Side-chain replacements in a minibinder against MarA

The target is the multiple antibiotic resistance protein MarA, from Bacillota.

Target sequence: MILRGKDEALCNELLLSLADSYTQTNLYISCKKDSTIIRKAKDMIYCSLENVLRLDDICKELDMSKFQFIRLFKANTGISPYQYFLNCKLELAKQLIEKSKDIYSAVAECGFVDLTHLNKHFKSIYGITAFEYMPHLN

Starting binder sequence: SLSKESAIVILRVIDFVLSVLDKQELTPDNIDSIAQQGVDVIFAEKGNASKKQLKNFKSHLISLLNFLETFSKKTAKRLLRKSAKDVKAAQ

Co-folded model of the target and the binder:
Amino acid sequence: MILRGKDEALCNELLLSLADSYTQTNLYISCKKDSTIIRKAKDMIYCSLENVLRLDDICKELDMSKFQFIRLFKANTGISPYQYFLNCKLELAKQLIEKSKDIYSAVAECGFVDLTHLNKHFKSIYGITAFEYMPHLN
Amino acid sequence: SLSKESAIVILRVIDFVLSVLDKQELTPDNIDSIAQQGVDVIFAEKGNASKKQLKNFKSHLISLLNFLETFSKKTAKRLLRKSAKDVKAAQ
Repeated sequence: MILRGKDEALCNELLLSLADSYTQTNLYISCKKDSTIIRKAKDMIYCSLENVLRLDDICKELDMSKFQFIRLFKANTGISPYQYFLNCKLELAKQLIEKSKDIYSAVAECGFVDLTHLNKHFKSIYGITAFEYMPHLN
Repeated sequence: SLSKESAIVILRVIDFVLSVLDKQELTPDNIDSIAQQGVDVIFAEKGNASKKQLKNFKSHLISLLNFLETFSKKTAKRLLRKSAKDVKAAQ
């Protein structure tokens, strides 16, 4: 079970972290700016929530390499592009569950692989699974 | 941009993990040992690495191996080769 764009992005992020730990690169010095570029990147990530994260498309639009983008994004937001994408997907899923009371639809519409994956990440962010959250809704 | 040193390290890590995947399967039980082998290989010629740096690198390598363990061997190799292409394109 493979989410190809998502998997490629995470693989690159993990490899970059290895390189940074070997070279001891100081990320906050090289890329720290509040910029229009970061707002545009966030908008592009948000528009991709029902699909997969595609660093290729974002990097082409921003005219930078995937590794440059990962470093820039992390320096300015404190989290990786993949983690931001996941956080946005979870917030959208939560809103859909609150509105529809239908966890399965939220799984499908937000592009989660299955209910187990939604619940795992939902619990990581909100402290309980989506399934546990739903009975507290009116 | 990606520095030449960072690119070399990424490619060396990819080569190491590809060589591991040619010889064996990743399992939860062997990941720590494989990560230590990776530290030993990658830092073989870096005589001044601190204990903290080695532990930090090992921790990141464990994260990569745990991620790759969730895929078939064929898919894990494909992901690593795609990343190698991305590294070369960044040069």

The structures and effects that follow are all computed predictions, and none has been checked by experiment.

1. We begin with T75→F, and predicted affinity for the target is maintained. In the binder's fourth helix, T75 has no steady contact with the target. The phenylalanine reaches M1 and L3 at the target's N-terminus, and binder R78 gains a hydrogen bond to the backbone of M1. A chain end is often mobile, which may be why these additions count for so little. The starting design remains the parent sequence, the one on which the next candidate is built.

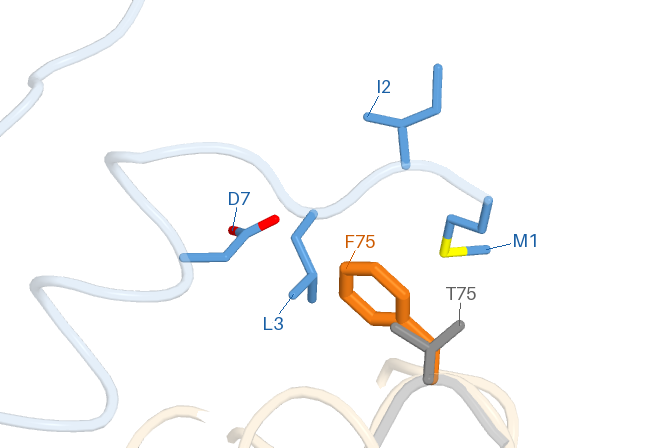
T75→F near target M1, I2, L3 and D7, with the old side chain in gray, the new one in orange and the target's residues in blue. These views use one predicted model apiece and draw its polar contacts as dashes; only those that persist from model to model count as bonds in the text.

2. In the L64→I variant, the binder's modelled hold on the target is about the same. L64, in the third helix, lies against target L14 and L18. Isoleucine preserves those contacts and adds target L15, while binder V13 comes to touch L18. This leucine-rich surface seems to accept either isomer, both being nonpolar and equal in size. We keep L64.

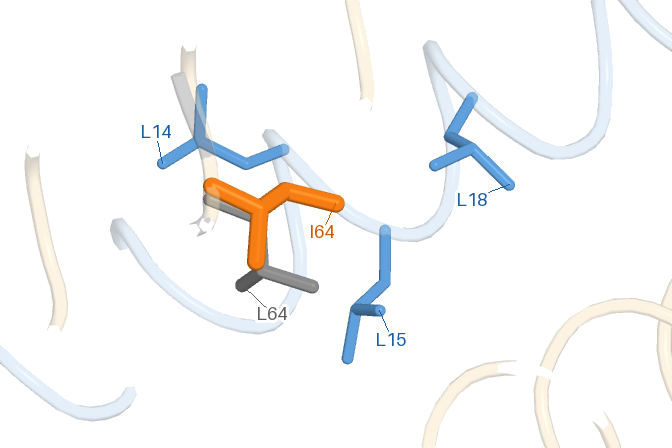
L64→I with target L14, L15 and L18.

3. The S1→H variant looks, in the prediction, like neither a better nor a worse binder than the parent sequence. The serine at the binder's N-terminus only grazes target Q68 and R71, and histidine grazes just Q68. Neither side chain is much engaged, so there is probably little to gain or lose, and the serine stays.

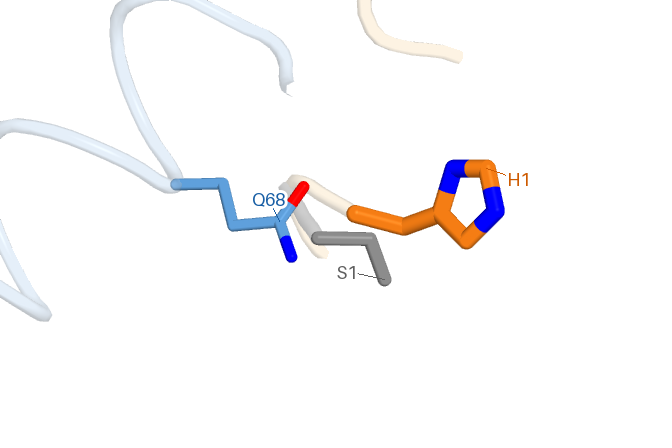
S1→H beside target Q68.

4. R78→K appears inconsequential for predicted binding. The arginine, in the fourth helix, makes only glancing contact with target I2, whereas lysine rests against target L3. We have exchanged one long, positive side chain for another, and the small shift along the target's N-terminus brings no evident advantage. The replacement is not carried forward.

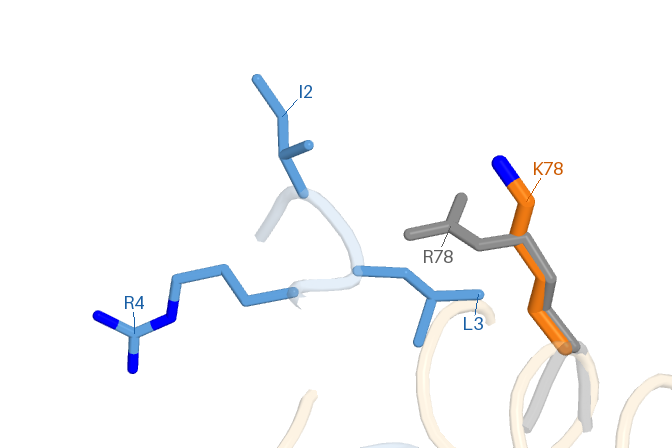
R78→K with target I2, L3 and R4.

5. Computed affinity after H60→W is essentially unchanged. From the third helix, H60 meets target S17 and L18, and the larger tryptophan ring extends to L14 as well. Elsewhere, binder F71 picks up target M1 and binder T75 picks up target L3. So there is room for a big aromatic group here, but the wider contact does not translate into a better candidate. The parent sequence keeps its histidine.

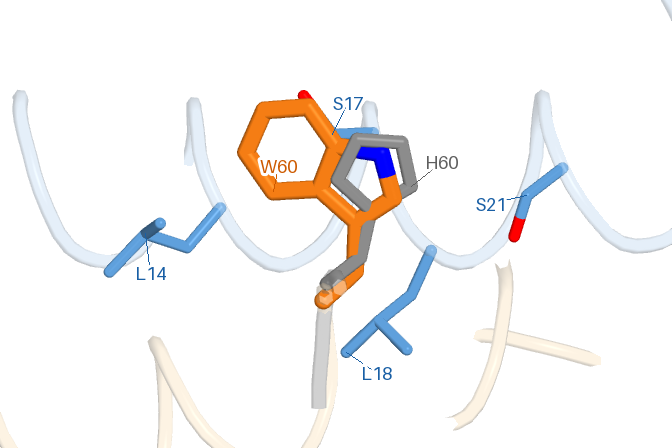
H60→W with target L14, S17, L18 and S21.

6. Following E5→Q, the binder is expected to bind about as strongly as before. Both side chains lean from the first helix onto target T23. Farther away, binder F71 and T75 gain contacts with target M1, in the latter case a hydrogen bond to its backbone. Glutamine has roughly the shape of glutamate without the charge, so we can infer that the charge matters little at this position. E5 is retained.

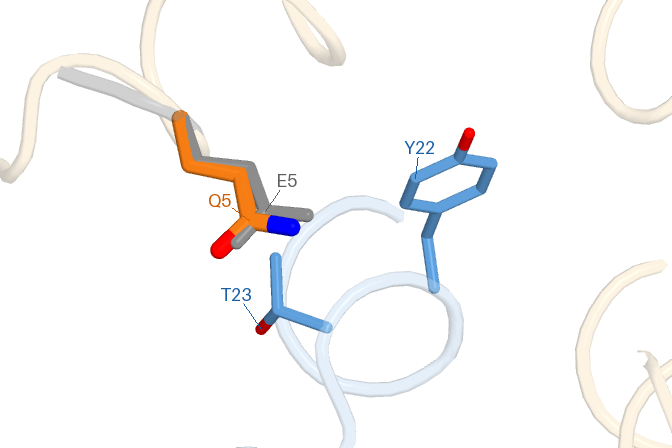
E5→Q beside target Y22 and T23.

7. Next comes K82→Q, with predicted affinity maintained. K82, in the fourth helix, lies against target E8 but also sits near the positive charge of target K66. Glutamine removes that potential repulsion and all but loses the contact with E8. The two effects may cancel, or both may simply be small. We stay with lysine.

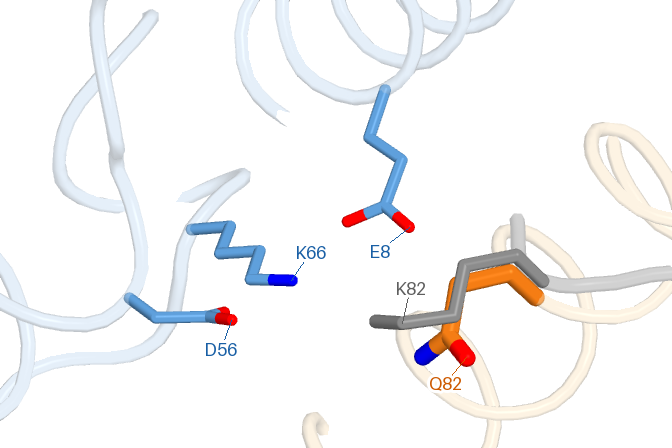
K82→Q with target E8, D56 and K66.

8. In the V87→I variant, the computed hold on the target hardly changes. V87, toward the end of the fourth helix, touches the ring of target F67, and isoleucine does likewise. Around that same ring, binder I10 gains a contact and binder D86 loses one. The extra carbon seems only to redistribute the packing, and valine remains in the parent sequence.

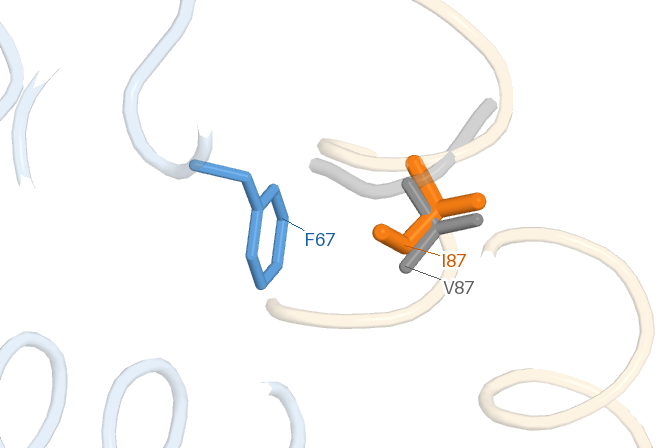
V87→I against target F67.

9. The F43→M variant is predicted to be neither a better nor a worse binder than the parent sequence. F43, in the second helix, sits against target Y22, and methionine takes over that contact. Binder Q53 gives up its hydrogen bonds to the backbone of target S21 and Y22 and bonds to target Q24 instead. Binder K46 now bonds to the Y22 backbone, and binder V13 reaches target L15. Apparently a flexible nonpolar chain can stand in for the ring while its neighbours adjust. F43 stays.

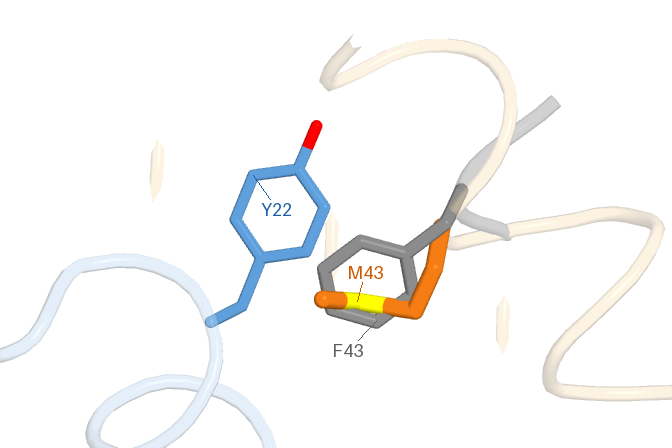
F43→M against target Y22.

10. S6→E appears beneficial to predicted binding. In the first helix, S6 forms a hydrogen bond with target R71. Glutamate turns this into a salt bridge, and its longer side chain also lies against target A19. It does come close to the negative charge of target D20, but pairing with the arginine, together with the added packing, plausibly outweighs that repulsion. This candidate becomes the parent sequence.

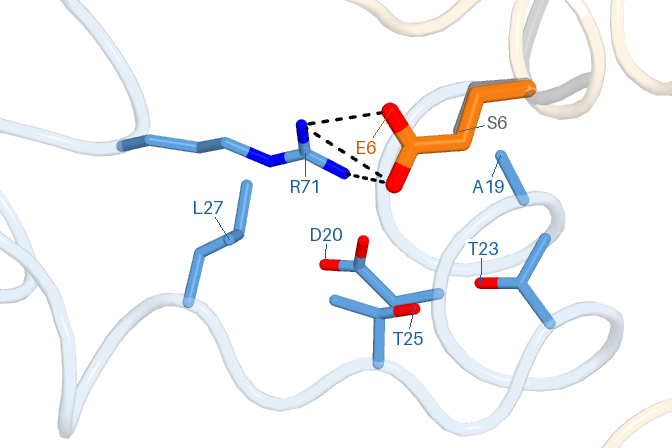
S6→E with target A19, D20, T23, T25, L27 and R71.

11. With E6 now in place, modelled affinity after S63→D is about the same. Position 63, in the third helix, only brushes target L14, whether it holds serine or aspartate. The new negative charge finds no partner on the target, which may explain why this acid does not repeat the gain at position 6. We leave the serine.

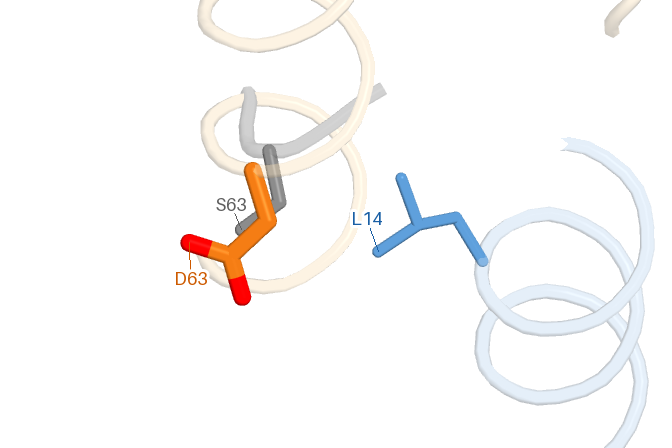
S63→D near target L14.

12. Following H60→N, the binder is predicted to hold the target about as strongly as before. Asparagine keeps the histidine's contacts with target S17 and L18, and adds hydrogen bonds to the S17 backbone and to target S21. Meanwhile, binder Q53 loses its bond to the S21 backbone, so the gain may be partly an exchange. Histidine, tryptophan and asparagine all fare alike, marking this as a tolerant position, and H60 is kept.

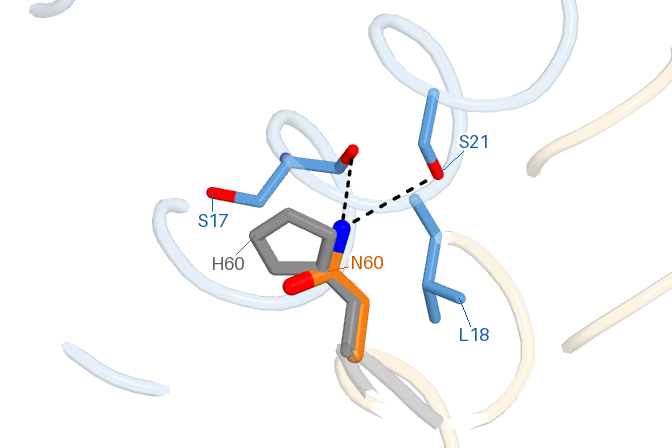
H60→N with target S17, L18 and S21.

13. We turn to R78→W, and predicted affinity improves. In the current parent sequence, R78 touches target L3, whereas tryptophan lies against target K6 and E8. The neighbourhood shifts too: binder T70 meets target M1 and hydrogen-bonds to its backbone, and binder T75 reaches K6. Binder F71 and L79 lose contact with target D7, and binder D86 moves away from the like charge of target D56.

Since lysine made no difference here, a reasonable inference is that the broad, flat ring supplies something the flexible positive chains do not, namely a surface for the hydrocarbon portions of K6 and E8. We cannot separate that from the surrounding rearrangement. W78 joins E6 in the parent sequence.

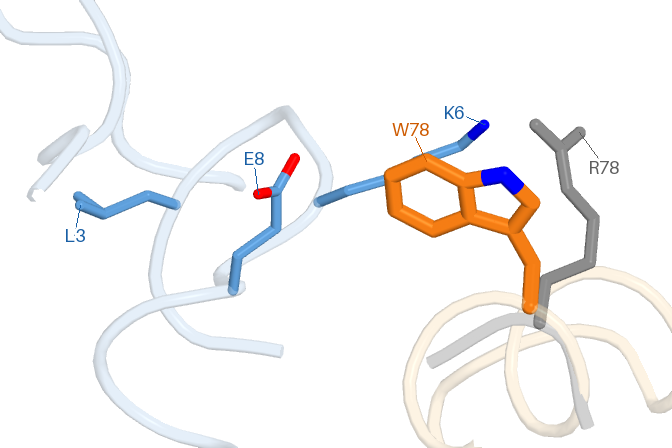
R78→W with target L3, K6 and E8.

14. In the A90→L variant, the binder's predicted hold on the target is weaker. A90, near the end of the fourth helix, has only slight contact with target S65 and F67, and leucine settles against both. We might expect that to help, so the contacts alone do not explain the loss. Perhaps a branched, wholly nonpolar group is awkward beside the serine hydroxyl. The alanine stays.

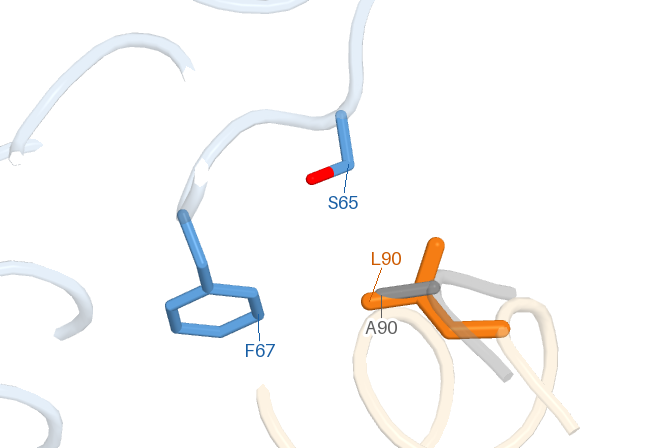
A90→L beside target S65 and F67.

15. The F71→Q variant looks, by computation, no better and no worse a binder than the parent sequence. F71, in the loop between the third and fourth helices, rests on target M1. Glutamine merely skims target M1 and G5, and binder Q53 loses its hydrogen bond to the backbone of target S21. The ring's contact with the chain end therefore seems dispensable, though with nothing gained we keep F71.

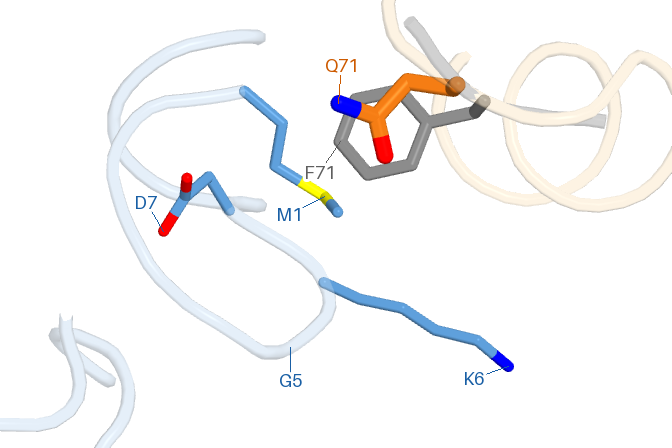
F71→Q with target M1, G5, K6 and D7.

16. A90→S appears to have little consequence for modelled binding. Like alanine, serine stays at the fringe of target S65 and F67. A small side chain, with or without a hydroxyl, seems to leave this edge of the interface undisturbed. The parent sequence is unchanged.

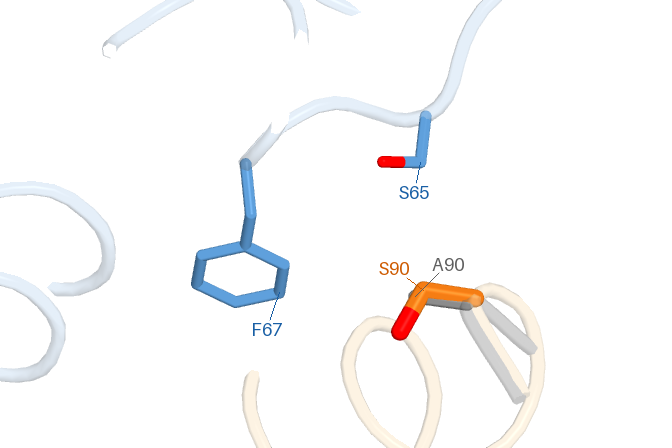
A90→S beside target S65 and F67.

17. Predicted affinity after D86→Q is greatly reduced. From the fourth helix, D86 hydrogen-bonds to target N12, touches target K66 and F67, and forms a salt bridge with K66. Glutamine still bonds to N12 and touches K66, but the salt bridge and the F67 contact are gone. Binder T70 also lets go of target M1, and binder T75 of target K6, while binder F71 regains target D7.

The missing charge is the likeliest cause, because V87→I also cost D86 its F67 contact and did no evident harm. Glutamine's greater length and the more distant losses may contribute. We retain D86.

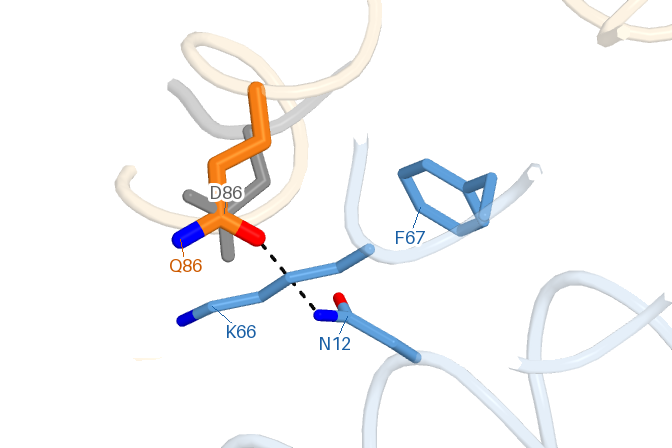
D86→Q with target N12, K66 and F67.

18. Following A90→E, expected binding is about as strong as before. Where alanine only grazes target S65 and F67, glutamate lies against both and hydrogen-bonds to S65. Against that, binder K82 loses a salt bridge with target D56, and binder D86 loses its contact with target F67. Size alone thus cannot account for the result with leucine, and a larger side chain may be acceptable if it offers S65 a polar partner. A90 remains.

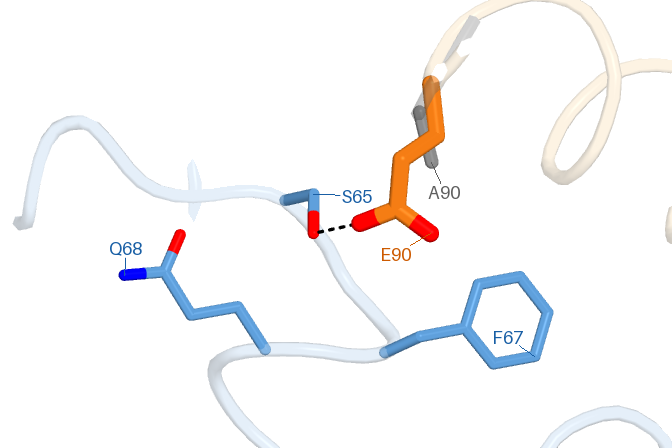
A90→E with target S65, F67 and Q68.

19. Now we take L79→N, and predicted affinity worsens. L79, next to the tryptophan in the fourth helix, lies against target K6 and E8. Asparagine has only faint contacts with target G5, D7, E8 and C11. Binder T70 and F71 both lose target M1, and binder D86 again comes near the like charge of target D56. The leucine probably provides nonpolar packing that a small amide cannot, and asparagine is also less suited to a helix. L79 is kept.

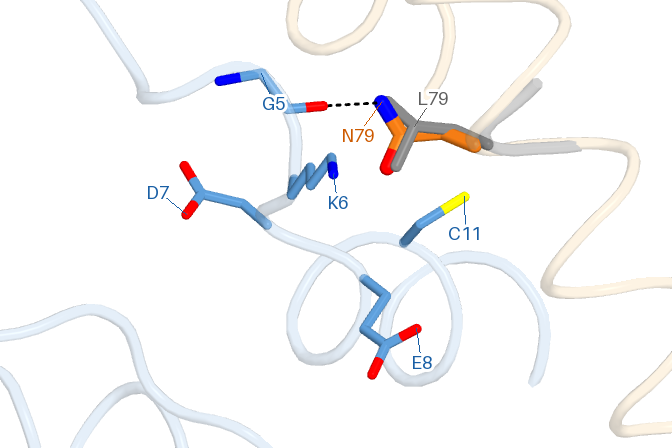
L79→N with target G5, K6, D7, E8 and C11.

The best design overall is therefore candidate 13, carrying S6→E/R78→W. It is predicted to bind far better than the starting design, and its interface is modelled with confidence.

Final binder sequence: SLSKEEAIVILRVIDFVLSVLDKQELTPDNIDSIAQQGVDVIFAEKGNASKKQLKNFKSHLISLLNFLETFSKKTAKWLLRKSAKDVKAAQ

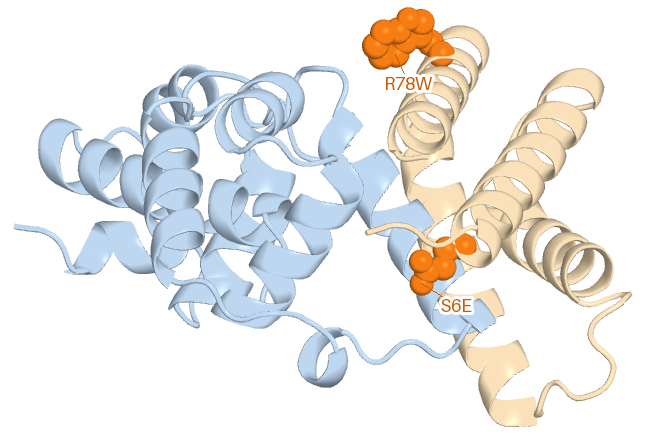
The whole final complex, with the target in pale blue, the binder in pale orange and the side chains that differ from the start as orange spheres.

So what does this target want from a binder? The predictions favor a nonpolar centre with well-placed charges around it. Binder I10, I14, F57, L61, L64 and F67 cover the target's helical surface around L14, L15, L18 and A19. Binder V9, I42, F43, K46 and F57 gather around target Y22, and binder L2 and V87 meet target F67. Most of these positions were never varied, so their role is read from the structure. At 43, 64 and 87, a similar nonpolar side chain serves about equally well.

The clearest preferences are for acids facing the target's basic residues, and for nonpolar surface along its K6 and E8. The models favor glutamate at binder position 6, paired with target R71, and aspartate at 86, paired with target K66 and bonded to target N12. They favor tryptophan at 78 and leucine at 79, both against K6 and E8. Binder positions 1, 5, 60, 63, 71, 75 and 82 tolerate the replacements tried.

The predictions argue against exchanging D86 for neutral glutamine, putting a small polar residue such as asparagine at 79, or placing leucine at 90, where alanine, serine and glutamate fare alike. They also caution against valuing contacts for their own sake, since added contact with the target's N-terminus or its leucine-rich helix repeatedly leaves predicted binding where it was.